# Shaping an antibody against a DUF5640 protein

The target is a DUF5640 domain-containing protein from Secundilactobacillus, and the sequence may cover just one domain.

Target sequence: MKKTGLIAIAATLSMGASVLFSTTETAQAATWHKNVPSAIRGTWKEKGGDLNYKFKITSSTFKLSARLGDPQTANKVMYHHAKGSSYYYLRGHETAYTSGKELLYYKVRKTGNHIKILNYLTSLNGSSYKRSNYMPFNFYK

The binding site includes strands carrying Tyr87, Tyr89, Lys107 and Arg109, flanked by loops around Ser86 and Tyr134. The binder is an antibody Fv.

Starting design: VH: QVQLQQSGPELVRPGVSVKISCKGSGYNFRESDIHWVKQSHAESLEWIGVIDADILEPNYNQKFKDKATMTVDISSSTAYLELARLTSEDSAIYYCARNDGFSYYIDYWGQGTLVTVSS VL: DIVMTQTPKFLLVSAGDKVTITCKASQSVGNYFTWYQQKPGQSPKLLIYYASNRFTGVPDRFTGSGYGTDFTFTISTVQAEDLAVYFCQQSYYLPGTFGGGTKVEIK

Backbone model:
Amino acid sequence: MKKTGLIAIAATLSMGASVLFSTTETAQAATWHKNVPSAIRGTWKEKGGDLNYKFKITSSTFKLSARLGDPQTANKVMYHHAKGSSYYYLRGHETAYTSGKELLYYKVRKTGNHIKILNYLTSLNGSSYKRSNYMPFNFYK
Amino acid sequence: QVQLQQSGPELVRPGVSVKISCKGSGYNFRESDIHWVKQSHAESLEWIGVIDADILEPNYNQKFKDKATMTVDISSSTAYLELARLTSEDSAIYYCARNDGFSYYIDYWGQGTLVTVSS
Amino acid sequence: DIVMTQTPKFLLVSAGDKVTITCKASQSVGNYFTWYQQKPGQSPKLLIYYASNRFTGVPDRFTGSGYGTDFTFTISTVQAEDLAVYFCQQSYYLPGTFGGGTKVEIK
Repeated sequence: MKKTGLIAIAATLSMGASVLFSTTETAQAATWHKNVPSAIRGTWKEKGGDLNYKFKITSSTFKLSARLGDPQTANKVMYHHAKGSSYYYLRGHETAYTSGKELLYYKVRKTGNHIKILNYLTSLNGSSYKRSNYMPFNFYK
Repeated sequence: QVQLQQSGPELVRPGVSVKISCKGSGYNFRESDIHWVKQSHAESLEWIGVIDADILEPNYNQKFKDKATMTVDISSSTAYLELARLTSEDSAIYYCARNDGFSYYIDYWGQGTLVTVSS
Repeated sequence: DIVMTQTPKFLLVSAGDKVTITCKASQSVGNYFTWYQQKPGQSPKLLIYYASNRFTGVPDRFTGSGYGTDFTFTISTVQAEDLAVYFCQQSYYLPGTFGGGTKVEIK
């Protein structure tokens, strides 16, 4: 009798508010899984740049770091991956500055021996925003 | 051989809605974002929004948030743009366009769909 | 929203002439900058991405340069088939905004 979707439970049934909100989040929640695939786990390193970016992926965490600047770290990482796609989607709880309140969403594209990454969405306290901070680098093991 | 094939022209009265389709072929549809762009005249291109073709996450230009609804049917490799409560200001050519989901540029465009709102 | 100021609005040139089009962004957009060509009756087509890279199949007479706020597009020796409207777009900030276009006609 209660829906198992992340959003639809209270807001859409009892108050008639936030229907758009519940539809989008329910679809995303239905496709998220634990234990990030081994194909993308590891420490991935940018080559040739002064900032030496690294992106580390484990079964349940990820970290973006560089020689300068604050790292982005996440735990309780979930993933989405359609069979046959080179694209992986990661969602995790930001741990450095918000004590897990901020959700970080990354896309990962694996092509042979390298990946590209994109932080495509960030969510905090029920509000979401997209940042256009595409990193043009290839990352290698 | 990337192709984006849009539905045909629409001639409608003010106040109704229209739904435009955009079918992708020649690539893995899930490995893309679909953009929608309005061209009111030769010198006016406006970005409406983008939708991820796999996770189905939309992002709208705030200007179009109450006008436009983007959806995707993954099984048919088809994106849709619905325009609500049409007025003469909505008369334009509407393009779908693709991005590979990681680049910051559109690489292929549909042929456009003319929407004419007449009283 | 980022304002893209594209100049000139119109060019009438002879075949073989050099065409130069500029776009100025109201804030820095790095190199997240794209040039499109729209021939009469057609949809836009990608020419230059990341400010200076030619897309597959684009002739080398088309070049782009710039970083930050000031961007330049050049056709080194214009041909009759280059009759089109040319648009710039920044894609660093959402919404991705377009310039007002430059119509190039060949006499």

All structures and binding outcomes here are computed predictions, not measurements. Numbering is sequential along each chain. Binder residues are marked heavy or light, and unmarked residues are the target's. Each design is made from and compared with the reference, the best design so far.

## The heavy-chain loops

Problem 1: What follows from heavy p.Asp54Gln and heavy p.Glu57Gln, both in CDR-H2?

Solution: Predicted binding is stronger, and this design becomes the reference, carrying both swaps forward. Heavy Asp54 hydrogen-bonds to His80 and rests against Tyr89. In a shifted pose, heavy Gln54 lies against His80, Ala82 and Tyr89 and hydrogen-bonds to Ser85 and the Ala82 backbone. Heavy position 57 stays peripheral. Glutamine's longer reach may help, but neither swap is tested alone.

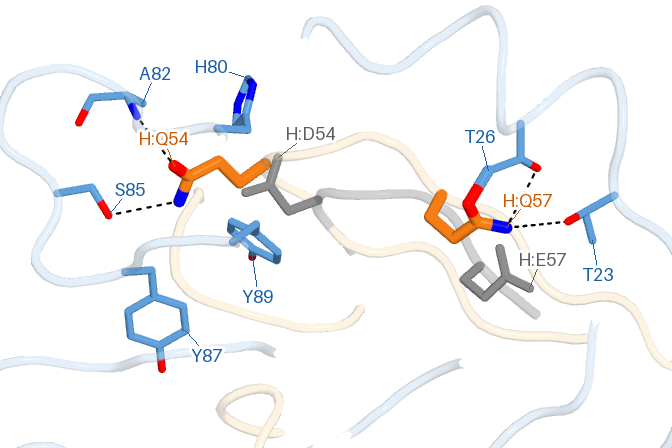
Heavy p.Asp54Gln and p.Glu57Gln near His80, Ala82, Ser85 and Tyr89, with old side chains gray, new ones orange and target residues blue. These views use one predicted model apiece and draw its polar contacts as dashes; some don't hold up in repeat predictions, and the text doesn't count them.

Problem 2: How does heavy p.Phe102Met, in CDR-H3, fare?

Solution: It is predicted to be severely damaging. Heavy Phe102 nestles among Tyr87, Lys107, Val108, Arg109, Lys116 and Leu118. Methionine gains Ile117 but loses Lys107 and Val108, and the pose moves. A flat, rigid ring probably fills this pocket better than a flexible chain.

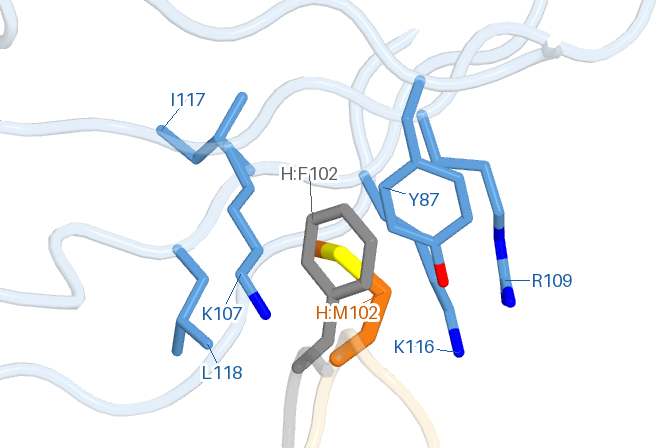
Heavy p.Phe102Met among Tyr87, Arg109 and Leu118, with the old binder overlaid on the new pose.

Problem 3: What does heavy p.Tyr104Leu, also in CDR-H3, do?

Solution: Predicted binding weakens. Heavy Tyr104 lies along Asn133, Tyr134 and Met135 and hydrogen-bonds to the Tyr134 backbone. Leucine, with no ring or hydroxyl, meets Arg131 instead as the binder shifts. This loop seems to need more than hydrophobic bulk.

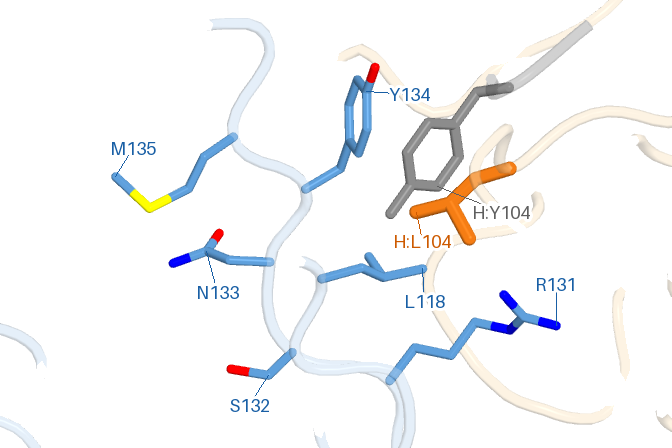
Heavy p.Tyr104Leu beside Arg131, Asn133, Tyr134 and Met135.

## The light-chain edge and the heavy loops

Problem 4: What happens with light p.Tyr32Ser, in CDR-L1?

Solution: The swap is predicted to be damaging. Light Tyr32 hydrogen-bonds to the Asn133 backbone and leans on Met135, whereas serine only grazes Tyr134. Its hydroxyl probably cannot reach far enough, and new contacts elsewhere in the shifted pose do not compensate.

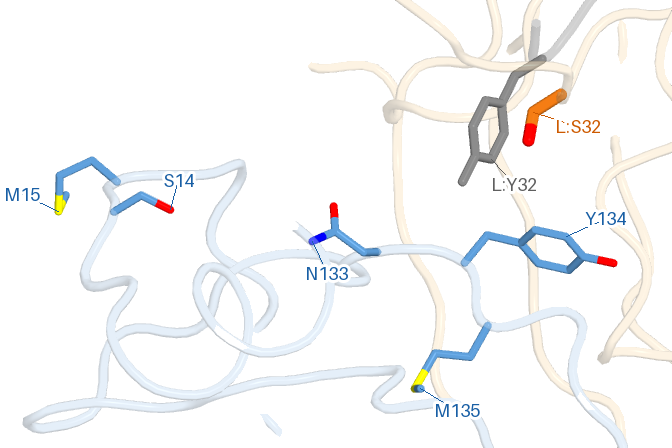
Light p.Tyr32Ser near Asn133, Tyr134 and Met135.

Problem 5: What comes of pairing heavy p.Gly101Glu in CDR-H3 with light p.Tyr50Arg in CDR-L2?

Solution: Predicted binding is far weaker, and no reliable arrangement emerges. In the reference, the heavy Gly101 backbone hydrogen-bonds to Lys107, and light Tyr50 touches Met135. Glutamate might crowd that close backbone approach, or arginine might suit methionine poorly; the pair cannot separate these possibilities.

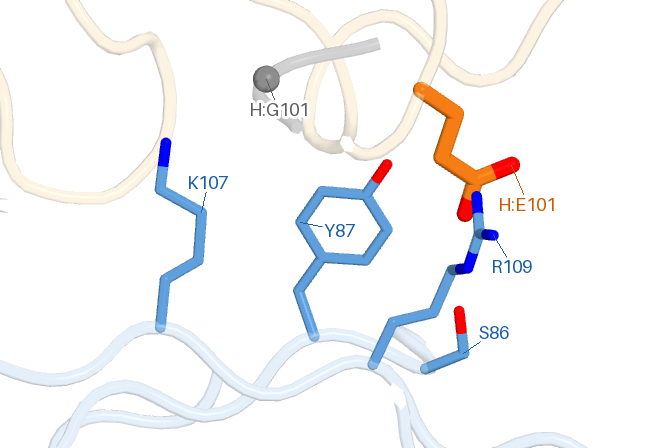
Heavy p.Gly101Glu near Tyr87, Lys107 and Arg109, with the variant overlaid on the earlier pose.

Problem 6: What is the effect of light p.Tyr92Phe, in CDR-L3?

Solution: Binding is predicted to be weaker. The backbone hydrogen bond from light position 92 moves from Asn133 to Ser132, against which the new ring rests. Heavy Tyr104 loses its bond to Tyr134, and light Tyr32 leaves Met135. These contacts do not explain why removing a hydroxyl shifts the pose.

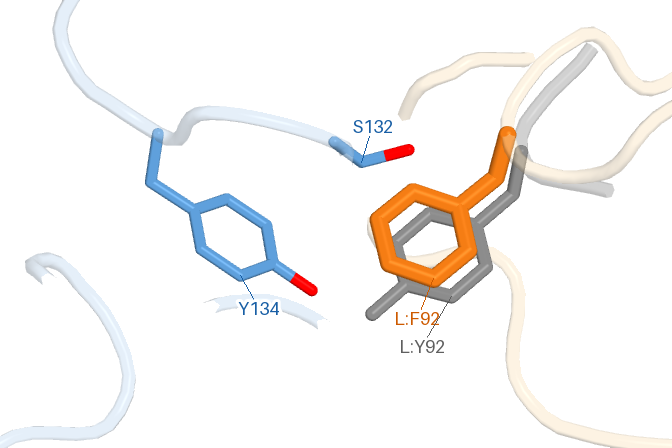
Light p.Tyr92Phe near Ser132 and Tyr134, with the old binder overlaid on the new pose.

Problem 7: How does light p.Tyr32Phe compare with the reference?

Solution: It is predicted to be highly damaging. The ring settles against Tyr134 in a shifted pose, giving up Met135 and the Asn133 backbone bond. Together with the serine result, this suggests that the position needs both reach and a hydroxyl. Why phenylalanine costs more than serine is unclear.

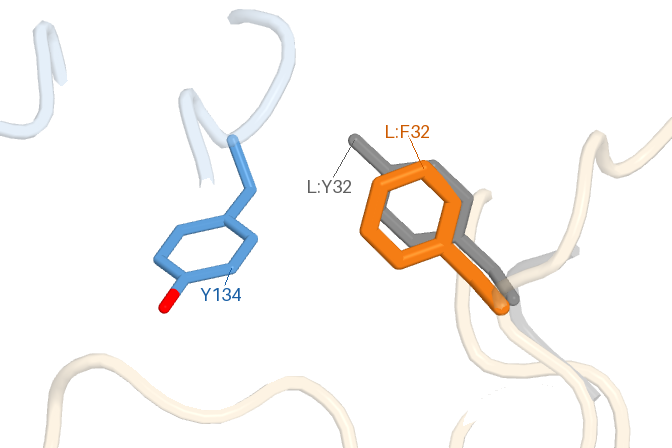
Light p.Tyr32Phe beside Tyr134, with the old binder overlaid on the new pose.

Problem 8: What results from heavy p.Gln54Asn with light p.Tyr50Phe?

Solution: Predicted binding drops sharply. Heavy Asn54 keeps Tyr89 but loses His80, Ala82 and Ser85, while light Phe50 moves from Met135 to Tyr134. The shorter amide may fall short of its partners, although the missing tyrosine hydroxyl could also drive the change in pose.

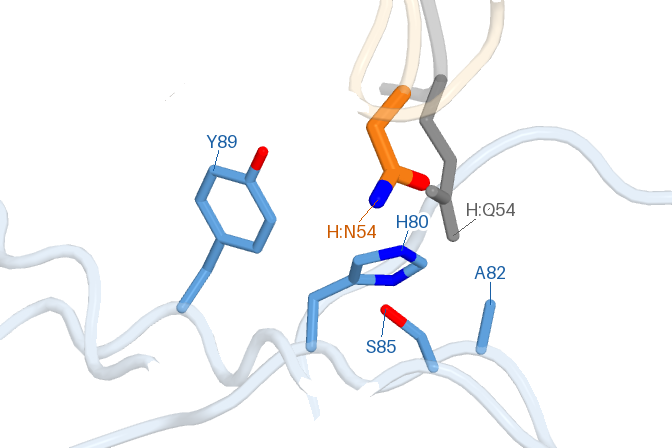
Heavy p.Gln54Asn near His80, Ala82, Ser85 and Tyr89, with the old binder overlaid on the new pose.

## CDR-H1 and the surrounding loops

Problem 9: How do heavy p.Glu31His in CDR-H1 and light p.Tyr93Val in CDR-L3 fare together?

Solution: They are predicted to be very damaging, leaving the binder's placement uncertain. Heavy Glu31 hydrogen-bonds to Ser85, Ser86 and, through its own backbone, Tyr87. Light Tyr93 merely brushes Asn133. Losing a carboxylate suited to serine hydroxyls is the likelier cause, though it is not isolated.

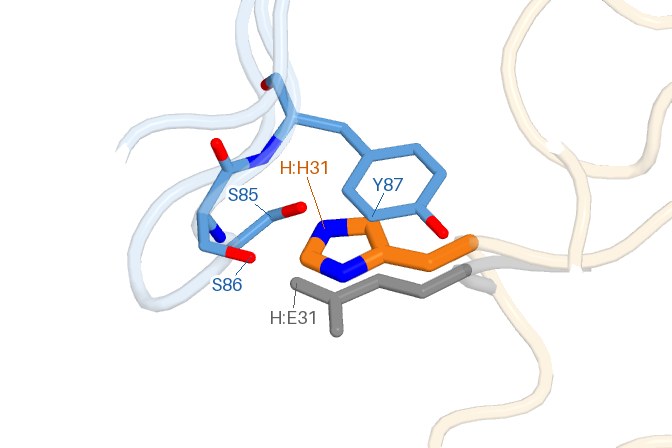
Heavy p.Glu31His near Ser85, Ser86 and Tyr87, with the variant overlaid on the earlier pose.

Problem 10: What about heavy p.Glu31Asn with light p.Tyr92Trp?

Solution: Predicted binding is much weaker. Heavy Asn31 still bonds to both serine side chains but loses the backbone-mediated bonds with Ser86 and Tyr87. Light Trp92 rests on Ser132 and Asn133 without the earlier backbone bond. The shorter amide, the larger ring or both may displace the binder.

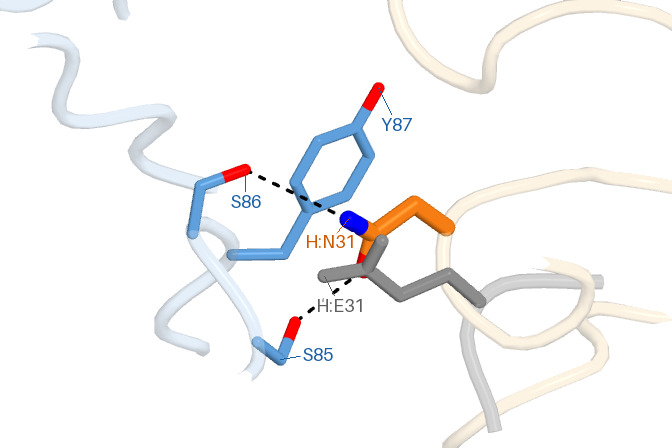
Heavy p.Glu31Asn beside Ser85, Ser86 and Tyr87.

Problem 11: What do heavy p.Glu31Arg and light p.Val29Phe, in CDR-L1, produce?

Solution: The combination is predicted to be severely damaging, with no dependable pose. Arginine reverses the charge facing Ser85 and Ser86, close to the positive Arg109. Light Val29 has no consistent target contact, but a bulky replacement could distort its loop, so either swap may be responsible.

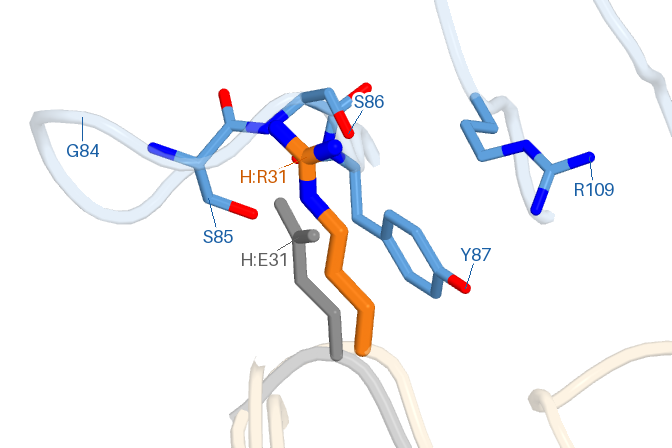
Heavy p.Glu31Arg near Ser85, Ser86 and Arg109, with the variant overlaid on the earlier pose.

Problem 12: What follows from heavy p.Gln54Leu and heavy p.Leu56Tyr, both in CDR-H2?

Solution: Predicted binding falls steeply. Heavy Leu54 lies against Tyr87 and Tyr89 but cannot make glutamine's side-chain hydrogen bonds. Heavy position 56, previously without a stable partner, now meets Ser18. The pose shifts and heavy Asp100 loses its salt bridge to Arg109. Added packing apparently cannot offset the lost polar contacts.

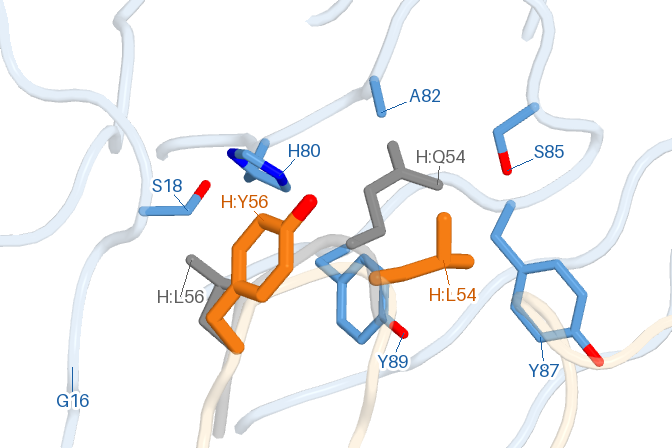
Heavy p.Gln54Leu and p.Leu56Tyr near Ser18, Tyr87 and Tyr89.

Problem 13: How does heavy p.Phe102Val fare alongside light p.Asn31Glu, in CDR-L1?

Solution: Binding is predicted to be far weaker, and the complex cannot be modelled with confidence. Valine is probably too small for the pocket between Tyr87 and Leu118, consistent with the methionine result. Light Asn31 makes no lasting target contact, but its swap may still contribute.

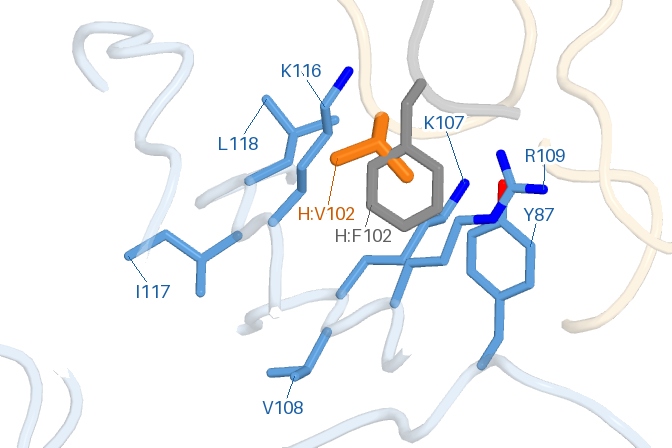
Heavy p.Phe102Val among Tyr87, Lys107, Arg109 and Leu118.

Problem 14: What happens when heavy p.Asp33Tyr in CDR-H1 joins light p.Tyr93Trp?

Solution: The pair is predicted to be highly damaging, and no trustworthy pose results. Heavy Asp33 forms a salt bridge with Lys107 that neutral tyrosine cannot reproduce. Light position 93 also grows, at the fringe near Asn133. Lost charge pairing and crowding are both plausible causes.

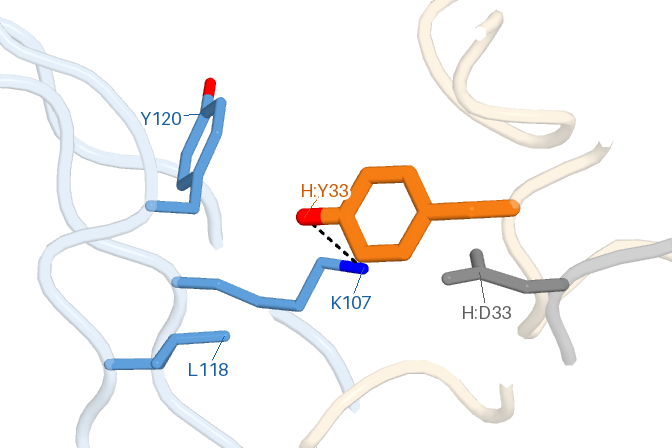
Heavy p.Asp33Tyr near Lys107, Leu118 and Tyr120.

## CDR-H2 and the rest of the binding face

Problem 15: What is the effect of heavy p.Ile55Leu, in CDR-H2, with light p.Tyr32Ser?

Solution: Predicted binding is weaker. Heavy Leu55 keeps His80 and Tyr89 but trades Tyr120 for packing and a backbone bond with Ala30. Light Ser32 loses hold of the target in the shifted pose. That swap is predicted to be damaging alone, so leucine's own effect remains uncertain.

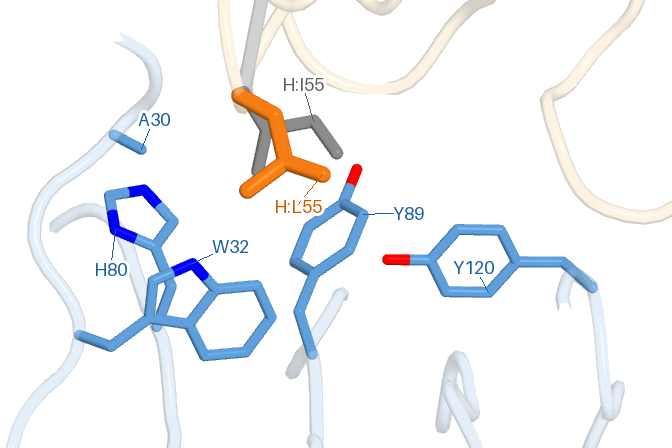
Heavy p.Ile55Leu near Ala30, His80, Tyr89 and Tyr120.

Problem 16: What comes of heavy p.Asp33Gln with heavy p.Tyr104His?

Solution: These swaps are predicted to be damaging. Heavy Gln33 loses the Lys107 salt bridge and only skims Tyr120. Heavy His104 leaves the Tyr134 loop for Leu118, Tyr120, Lys130 and a bond to the Asn119 backbone. Heavy Asp100 also releases Tyr87 and Arg109. Either the lost charge or the smaller ring could cause this rearrangement.

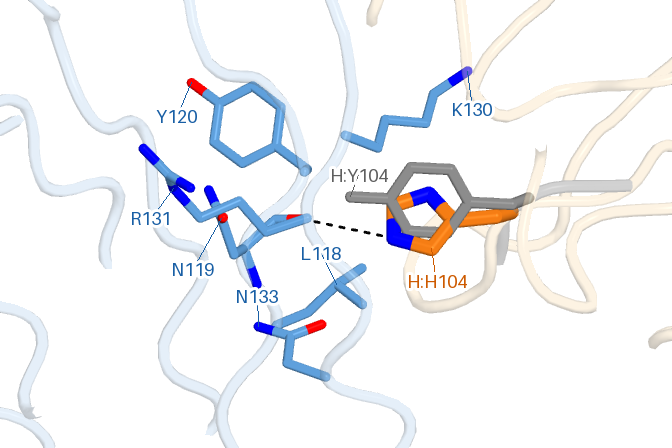
Heavy p.Tyr104His near Leu118, Asn119, Tyr120 and Lys130, with the old binder overlaid on the new pose.

Problem 17: What does heavy p.Pro58Thr, in CDR-H2, do?

Solution: It is predicted to be advantageous, and this design becomes the reference. Proline only brushes Thr26, whereas threonine hydrogen-bonds to it. Heavy Gln57 also gains contact with Gln28, and light Tyr93 with Val19. A hydroxyl and a freer backbone probably suit this polar stretch.

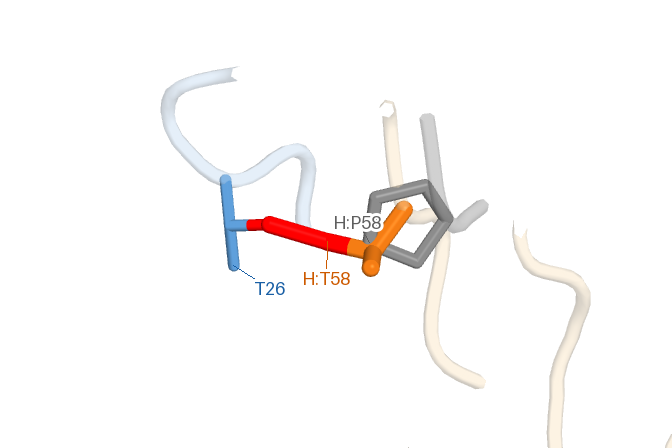
Heavy p.Pro58Thr beside Thr26.

## What the target wants

The best design overall is design 17, carrying heavy p.Asp54Gln, p.Glu57Gln and p.Pro58Thr. Its predicted binding is far stronger than the starting design's, and its interface is modelled with confidence.

Final design: VH: QVQLQQSGPELVRPGVSVKISCKGSGYNFRESDIHWVKQSHAESLEWIGVIDAQILQTNYNQKFKDKATMTVDISSSTAYLELARLTSEDSAIYYCARNDGFSYYIDYWGQGTLVTVSS VL: DIVMTQTPKFLLVSAGDKVTITCKASQSVGNYFTWYQQKPGQSPKLLIYYASNRFTGVPDRFTGSGYGTDFTFTISTVQAEDLAVYFCQQSYYLPGTFGGGTKVEIK

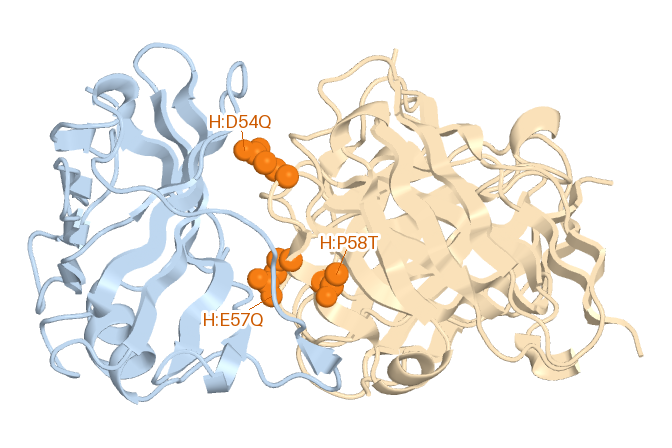
The whole final complex, with the target pale blue, the binder pale orange and side chains that differ from the start as orange spheres.

The predictions favor an aromatic core: heavy Phe102 in the pocket between Tyr87 and Leu118, and heavy Tyr104 and light Tyr32 presenting hydroxyls to the backbone around Asn133 and Tyr134. Light position 92 also does better with tyrosine than phenylalanine.

Around that core, they favor polar side chains with suitable reach. Heavy Thr58 bonds to Thr26, heavy Gln54 reaches Ala82, and heavy Glu31 engages Ser85 and Ser86. The acidic heavy Asp33 and the compact heavy Gly101 near Lys107 also appear worth keeping. Of these, only threonine is supported by a swap made alone. Heavy Asp52, which pairs with Lys107, is never varied.

The predictions argue against replacing the core rings with aliphatic chains, removing the hydroxyl at light position 32 or 92, or trading well-placed hydrogen bonds and charge pairs for bulk.